The binder covered a largely nonpolar surface of its target, a PTS sugar transporter subunit IIA from Atopobiaceae. Neighboring helices presented methionine, leucine, isoleucine and valine side chains there, alongside a glutamate and flanking polar loops. The starting design, a 63-residue minibinder, faced this surface mainly with its first and third helices.

Target sequence: MGTPYILLMTHGHAGEALISSSEMIVGHEEKLSALSLDPGASVESLAKKASHLLEIVGGPALVLVDVFGGTPANVAMMLSKSHEVRCVSGLNLGMLLEVLMMRGSSDDLSLRDLQRIAQSAGSAACRSFTYDDYEGR

Starting design: PPEFRRRFVREFKRQFKKDGNPEDLRSFLREFRRYVRETNDPDGAYLLQRLERRFPKLLKARR

This is the structural model for those sequences.
Amino acid sequence: MGTPYILLMTHGHAGEALISSSEMIVGHEEKLSALSLDPGASVESLAKKASHLLEIVGGPALVLVDVFGGTPANVAMMLSKSHEVRCVSGLNLGMLLEVLMMRGSSDDLSLRDLQRIAQSAGSAACRSFTYDDYEGR
Amino acid sequence: PPEFRRRFVREFKRQFKKDGNPEDLRSFLREFRRYVRETNDPDGAYLLQRLERRFPKLLKARR
Repeated sequence: MGTPYILLMTHGHAGEALISSSEMIVGHEEKLSALSLDPGASVESLAKKASHLLEIVGGPALVLVDVFGGTPANVAMMLSKSHEVRCVSGLNLGMLLEVLMMRGSSDDLSLRDLQRIAQSAGSAACRSFTYDDYEGR
Repeated sequence: PPEFRRRFVREFKRQFKKDGNPEDLRSFLREFRRYVRETNDPDGAYLLQRLERRFPKLLKARR
């Protein structure tokens, strides 16, 4: 499989900010962009923008969204019916970083494999910690 | 420096994509581990930890 496109879709500009943050750690990445659901924007408006982007991409894409069941997630679900798309919610920087490092790393890595990597990385990035946890038993 | 860490990321992707040769990947991980240890770069340490979890068999190689 060729290097899959990564599309972030979030309420507001969180996706753009996460891309900027990822660049601080792993550098500039191609085939990566964000679409923002602006205040007052419709589901249809976001879906049209995303669909047009994916038509230009013309290949496999992983869509990462903020909250499950929210507007960006519902649009991502719709895109997966008509495009070569898989989706993951709960987007965070750990999820994005690991996806960027692993995508296109092997011709045998499927979009489903990358989807699993994203979900696993996002889950692993969410950890609780406090100073006393390290000093205590 | 951040530019040095970014070079390691780029080289990882190049080496792994090129042929997946386990010894080349092990050598890369040894170099990256040395970089993290010597610089105490917490962002590099984060990336290294994630790579090592993804490739546990590569870590079992001995010198």

All structures and binding outcomes here were predicted in silico, with outcomes taken from a model's score for the interface, and none was measured. Each trial altered the running best and was compared with it.

## Trial 1: R6D and K13F

R6D with K13F was predicted to diminish binding. In the binder's first helix, Arg6 had hydrogen-bonded to the backbone of target Met24, while Lys13 had reached target Glu29 and the Leu100 backbone. Neither new side chain could donate those bonds. The variant had no reliable pose, and either substitution could have been responsible.

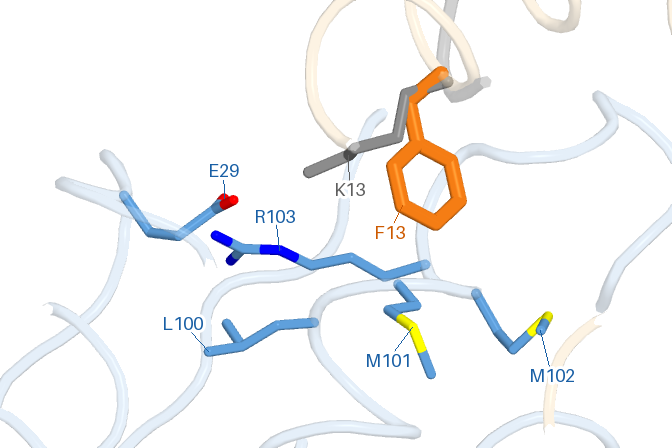
K13F near target Glu29, Leu100 and Arg103, with the old side chain gray, the new one orange and target residues blue. Dashes in these pictures mark polar contacts in a single prediction; the text follows the consensus of the predictions, so the two can differ.

## Trial 2: R50H

R50H was inferior by the score. Arg50, in the binder's third helix, had lain against target Glu98 and formed a salt bridge with it. Histidine is shorter and mostly neutral, so losing that pairing was a plausible cause, although the model could not place the variant confidently.

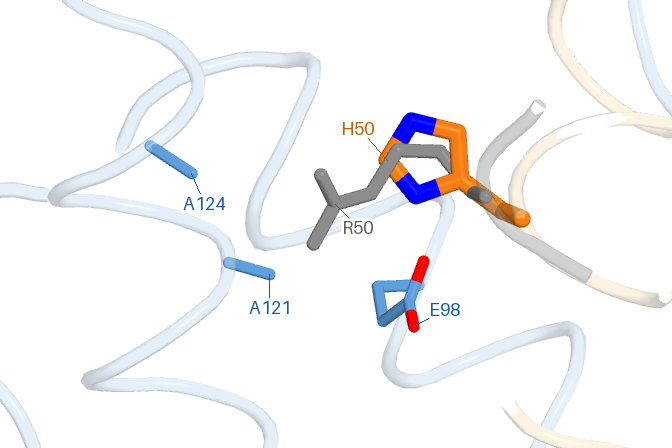
R50H beside target Glu98, Ala121 and Ala124.

## Trial 3: D43S and R54G

With D43S and R54G, the design was less likely to bind, by the model. Binder Asp43 had rested on target Ile25, and Arg54 had engaged target Glu98 and Ile117. Glycine removed that side chain and may have loosened the third helix, but the pose was uncertain and serine's share unknown.

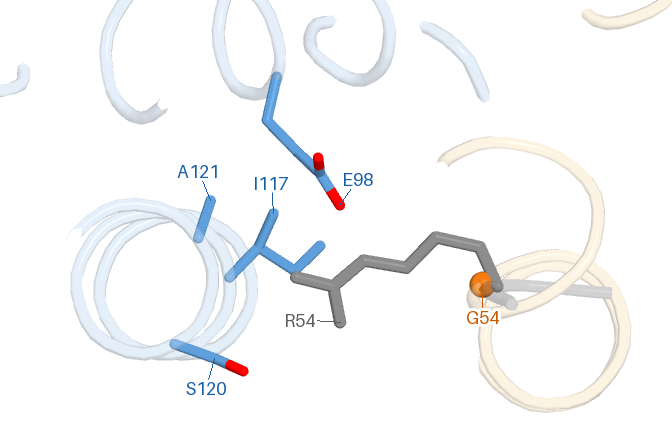
R54G with target Glu98, Ile117, Ser120 and Ala121.

## Trial 4: L47S

L47S was predicted to diminish binding greatly. From the binder's third helix, Leu47 had nestled among target Ile25, Val26 and Met101. No dependable pose emerged, but a small, polar serine would presumably have left this hydrophobic patch poorly covered.

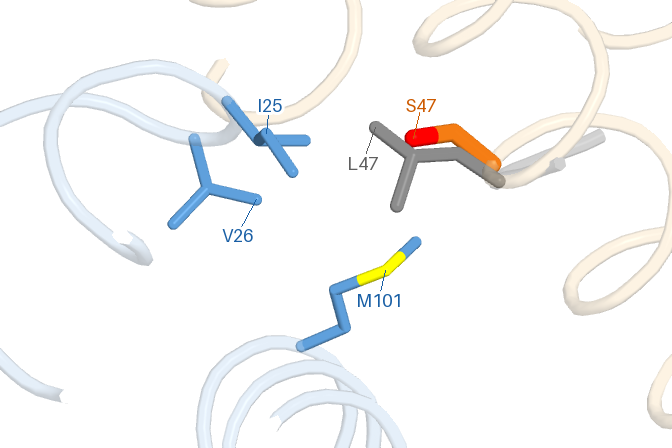
L47S laid onto the earlier design's pose, by target Ile25, Val26 and Met101.

## Trial 5: P2V and P56E

P2V with P56E was predicted to boost binding, and the variant became the running best. Neither binder proline had touched the target consistently. Val2 now leaned on target Met24, while Glu56 made no lasting contact, though replacing a proline may have steadied the third helix.

Binder Lys13 and Arg50 also gained contact with target Met101. In exchange, Val9 left target Val26, Lys13 lost its salt bridge to target Glu29, and Arg54 lost its hydrogen bond to target Ile117. The benefit could not be assigned to either substitution alone.

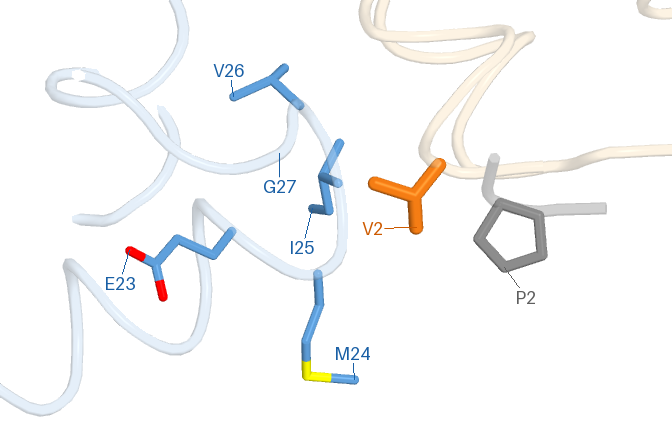
P2V next to target Met24, Ile25 and Val26.

## Trial 6: R6E and R50I

The variant carrying R6E and R50I was inferior by the score. Binder position 6 shifted from target Val26 to Gly27. Ile50 still lay against target Glu98 and Met101 but could not form a salt bridge. Binder Arg53 paired with Glu98 instead, and Lys13 recovered target Glu29, yet these gains apparently did not compensate.

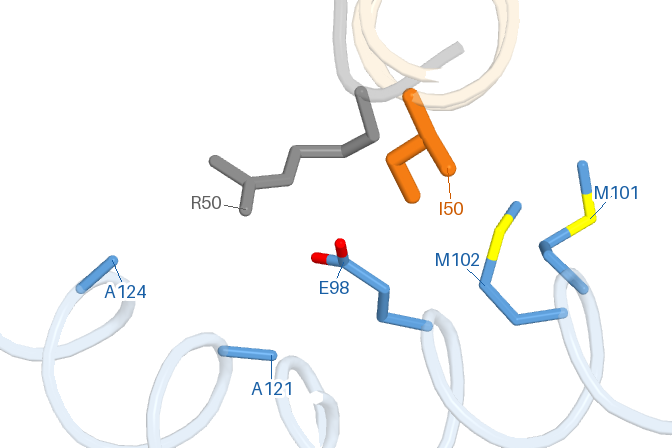
R50I facing target Glu98 and Met101.

## Trial 7: F16R and R54E

F16R with R54E left predicted binding about the same, and neither was kept. In a binder loop, Arg16 preserved phenylalanine's contact with target Ser105 and added a hydrogen bond. Glu54 retained target Met102 but lost Ile117. Either both positions were tolerant, or a gain offset a loss.

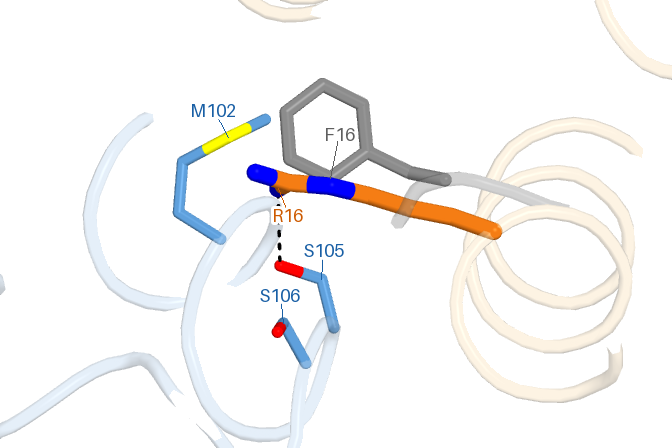
F16R alongside target Met102, Ser105 and Ser106.

## Trial 8: K13D and R50L

K13D and R50L made the design far less likely to bind, by the model. Binder Lys13 had hydrogen-bonded to the backbone of target Leu100, Arg50 had paired with target Glu98, and both had touched target Met101. The shorter replacements could supply neither polar interaction, a possible explanation that the uncertain pose left unconfirmed.

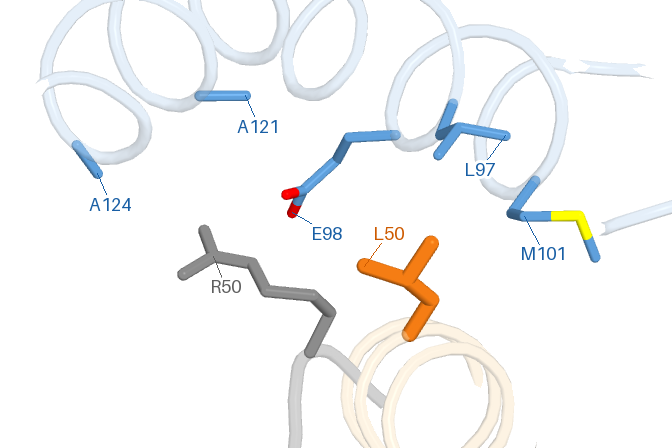
R50L near target Leu97, Glu98 and Met101.

## Trial 9: R6K

R6K was roughly level by the score and was not carried forward. Binder Arg6 had rested on target Val26, whereas Lys6 hydrogen-bonded to the backbone of target His28. Another long, positive side chain seemed an adequate substitute beside this loop.

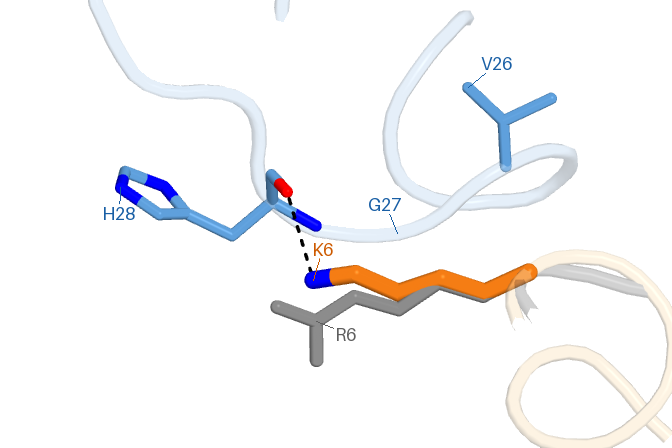
R6K with target Val26, Gly27 and His28.

## Trial 10: Y46F and L47R

Together, Y46F and L47R were predicted to diminish binding sharply. Binder Tyr46 had covered target Leu97, and phenylalanine removed only its hydroxyl. Arginine brought a charge to Leu47's place among target Ile25, Val26 and Met101. That seemed the likelier culprit, though the substitutions were not separated and no trustworthy pose resulted.

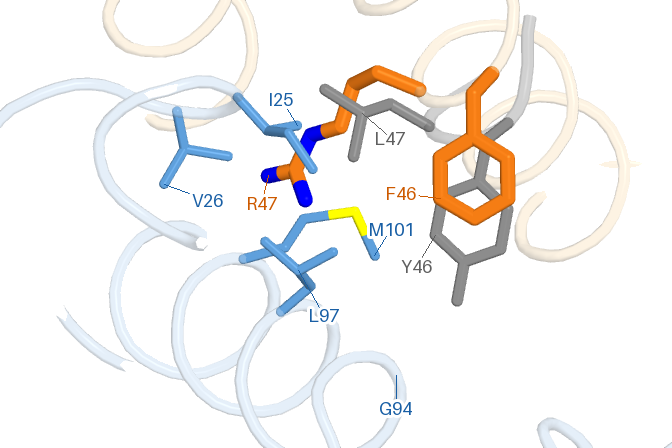
L47R and Y46F by target Ile25, Val26, Leu97 and Met101.

## Trial 11: F12K and D43E

The F12K and D43E variant was far inferior by the score. Binder Phe12 had only grazed target Met102, as Asp43 had target Ile25, so the old contacts did not explain the size of the drop. The new pose was unresolved. Phe12 might have supported the binder's own core, which lysine would do poorly.

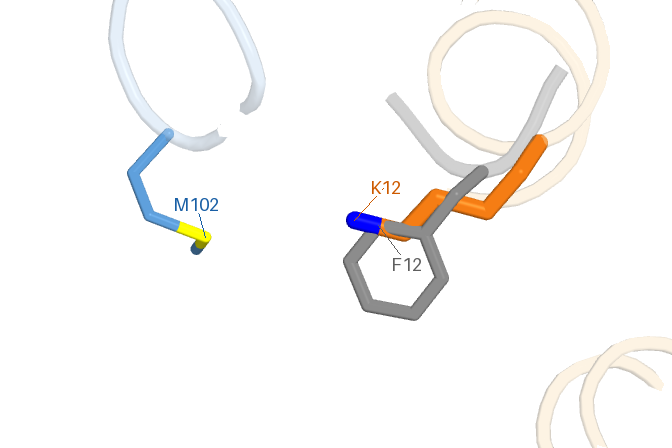
F12K laid onto the earlier design's pose, near target Met102.

## Trial 12: K13E and L51A

Binding was predicted to diminish with K13E and L51A. Binder Glu13 removed a positive charge near target Arg103, but gave up lysine's contacts with target Leu100 and Met101 and settled against Gly104. Ala51 scarcely reached Met101, which leucine had covered. Binder Leu47 also lost Met101, and Val2 lost target Met24. New contacts from binder Phe12 and Lys18 seemingly fell short of replacing this packing.

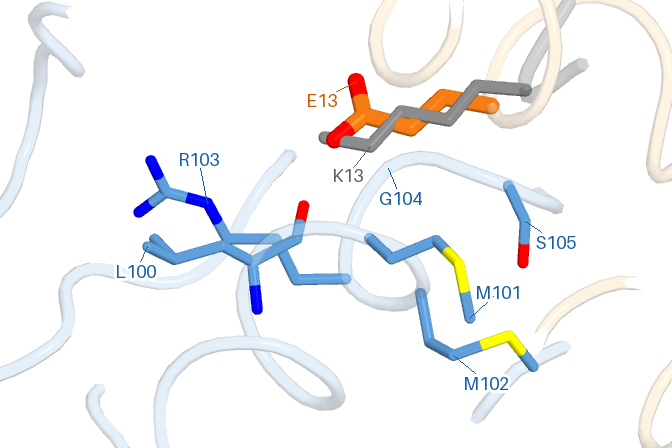
K13E beside target Leu100, Met101, Arg103 and Gly104.

## Trial 13: Y46H and L47M

By the model, Y46H with L47M was much less likely to bind, and its placement was unclear. Histidine offered target Leu97 a smaller, more polar ring. Methionine kept binder position 47 hydrophobic but lacked leucine's branched shape, which may have mattered against target Ile25, Val26 and Met101. Either could have caused the loss.

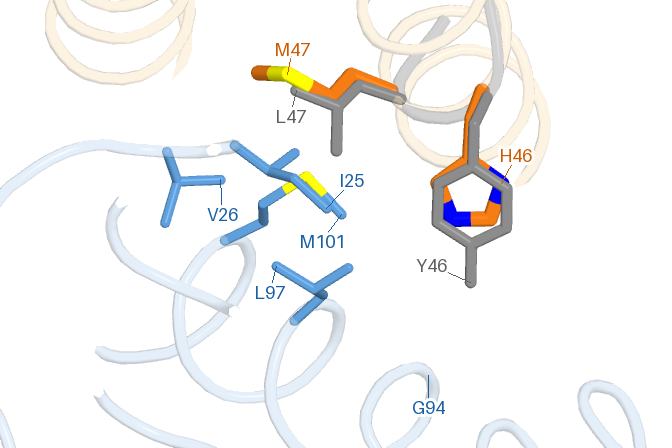
L47M and Y46H with target Ile25, Val26, Leu97 and Met101.

## Trial 14: R50H and L51I

R50H with L51I proved inferior by the score. Binder His50 still touched target Glu98 and Met101, and Ile51 kept leucine's contact with Met101. The visible loss was the salt bridge, consistent with the earlier result for R50H alone and with the other replacements of Arg50.

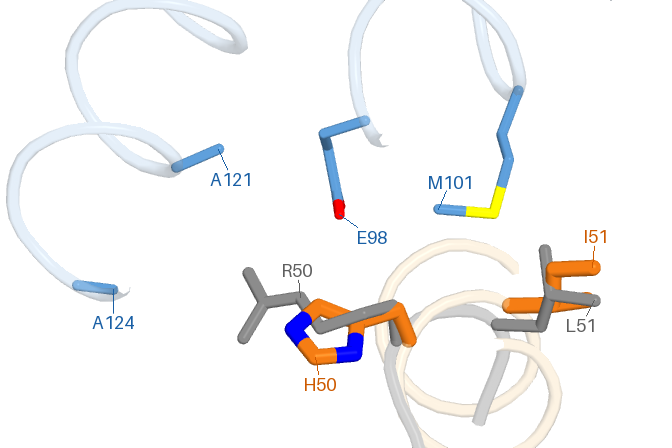
R50H and L51I against target Glu98 and Met101.

## Trial 15: F12L and L47F

F12L with L47F was predicted to diminish binding severely, leaving no credible pose. Binder Phe12 had only brushed target Met102, while Leu47 had sat against target Ile25, Val26 and Met101. A rigid ring may have crowded that site, although the smaller residue at position 12 could also have contributed.

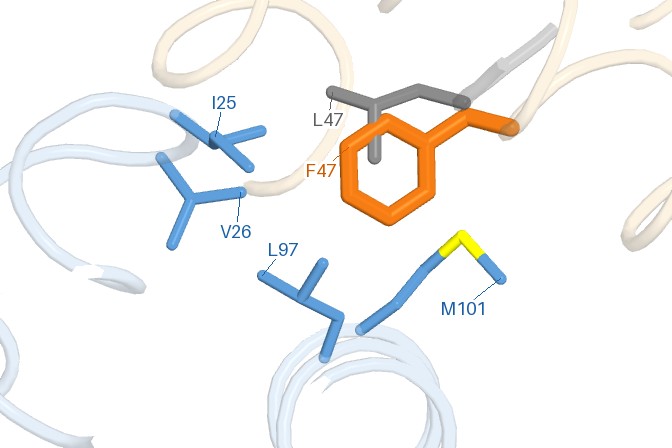
L47F among target Ile25, Val26, Leu97 and Met101.

## Trial 16: V9I and L51M

V9I with L51M was superior by the score and became the running best. Binder Val9 had touched target Met101, while the larger Ile9 reached Val26. Met51 maintained leucine's contact with Met101, and binder Phe12 now pressed on both Met101 and Met102. Although Val2 lost target Met24 and Leu47 lost Met101, the pair plausibly improved the overall hydrophobic fit.

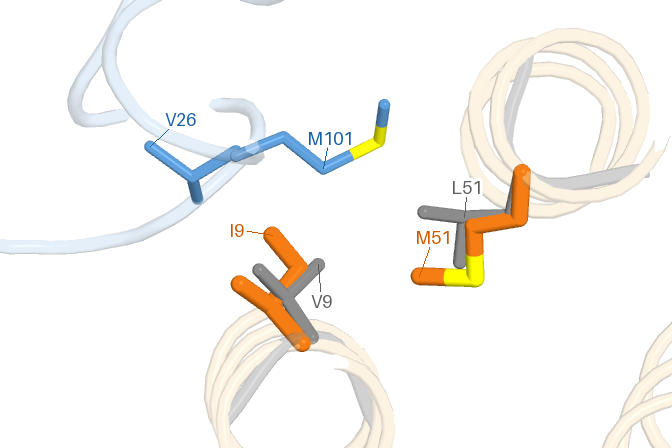
V9I and L51M next to target Val26 and Met101.

## Trial 17: K13F and D43M

K13F and D43M yielded a design far less likely to bind, by the model. Binder Lys13 had been hydrogen-bonding to the backbones of target Leu100 and Arg103, which a phenyl ring cannot do. Methionine replaced Asp43 beside target Ile25, possibly disturbing the start of the third helix. With the pose in doubt, neither explanation could be checked.

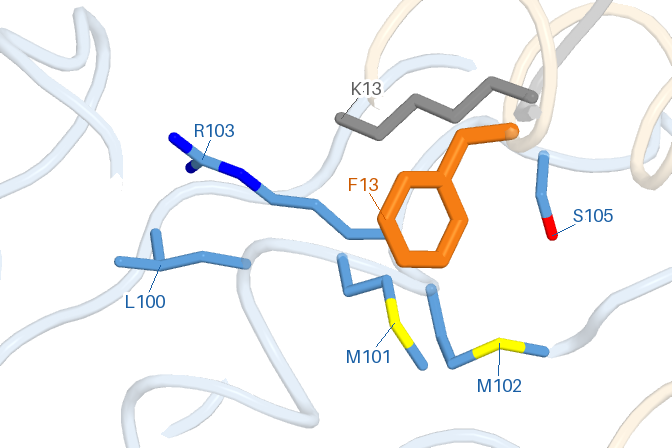
K13F laid onto the earlier design's pose, near target Leu100, Met101 and Arg103.

## Trial 18: N40G

N40G made little difference to predicted binding and was not retained. This binder loop position had no persistent target contact as either asparagine or glycine, which fitted the outcome.

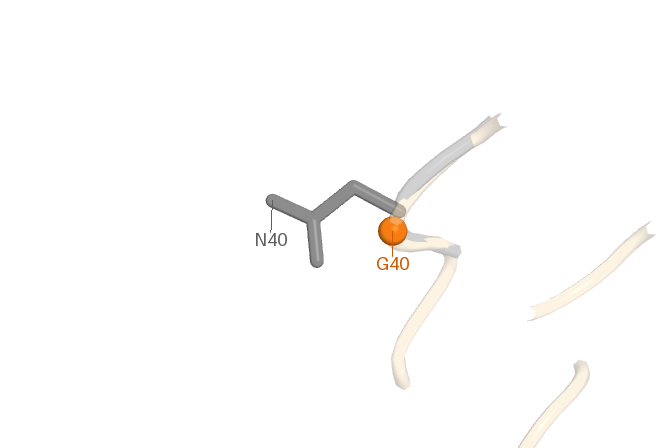
N40G, with no target residue close enough to be drawn.

## Trial 19: K57E

K57E was predicted to boost binding and became the running best. Binder Lys57 had just skimmed target Ser120, and Glu57 made no steady contact. Elsewhere, the backbones of binder Lys13 and Arg14 gained hydrogen bonds to target Ser106. Reducing the binder's considerable positive charge may have helped it settle, but local contacts did not explain the gain.

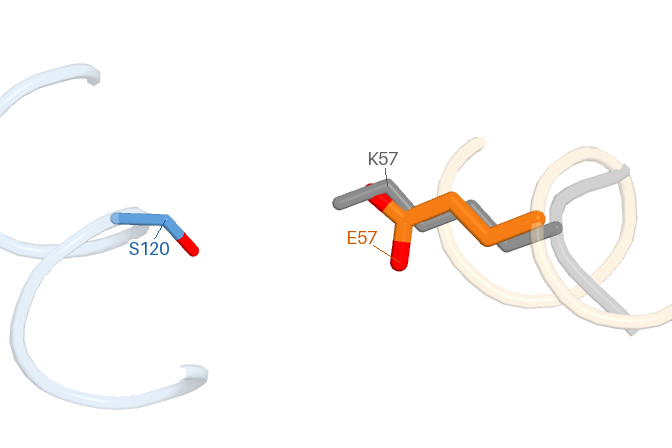
K57E near target Ser120.

## What the predictions favor

The overall best design carried P2V, V9I, L51M, P56E and K57E. It was far superior to the start by the score, with a confidently modelled interface.

Final design: PVEFRRRFIREFKRQFKKDGNPEDLRSFLREFRRYVRETNDPDGAYLLQRMERRFEELLKARR

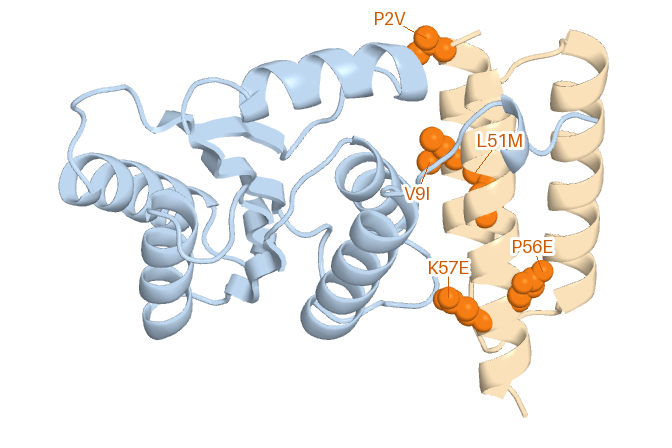
The whole final complex, with the target pale blue, the binder pale orange and side chains that differ from the start as orange spheres.

The predictions favored close hydrophobic cover of target Ile25, Val26, Leu97, Met101 and Met102. The binder supplied it through Leu47, Tyr46 and Phe12, together with the jointly introduced Ile9 and Met51. Leucine appeared especially suited to position 47: serine alone caused a large predicted loss, as did pairs containing arginine, methionine or phenylalanine.

Around that center, the model favored long, positive side chains. Binder Arg50 paired with target Glu98, and every variant replacing it fared worse. Lys13 bonded to the target backbone at Leu100 and Arg103, and aromatic or acidic replacements accompanied losses, though always with a second substitution. Arg5 held the backbone of target Met24 and Ile25 but was never varied, while position 6 accepted arginine or lysine. Arg54 also reached Glu98 in the final design but had seemed more tolerant, and binder residues 13, 14 and 16 to 18 lined target Ser105 to Asp107.

The changes to avoid, on these predictions, were reshaping or charging position 47, removing the positive charge at 50 or 13, and, less certainly, replacing Phe12, Asp43 or Tyr46. Glutamate was favored away from the contact surface, at position 57 and, together with Val2, at position 56.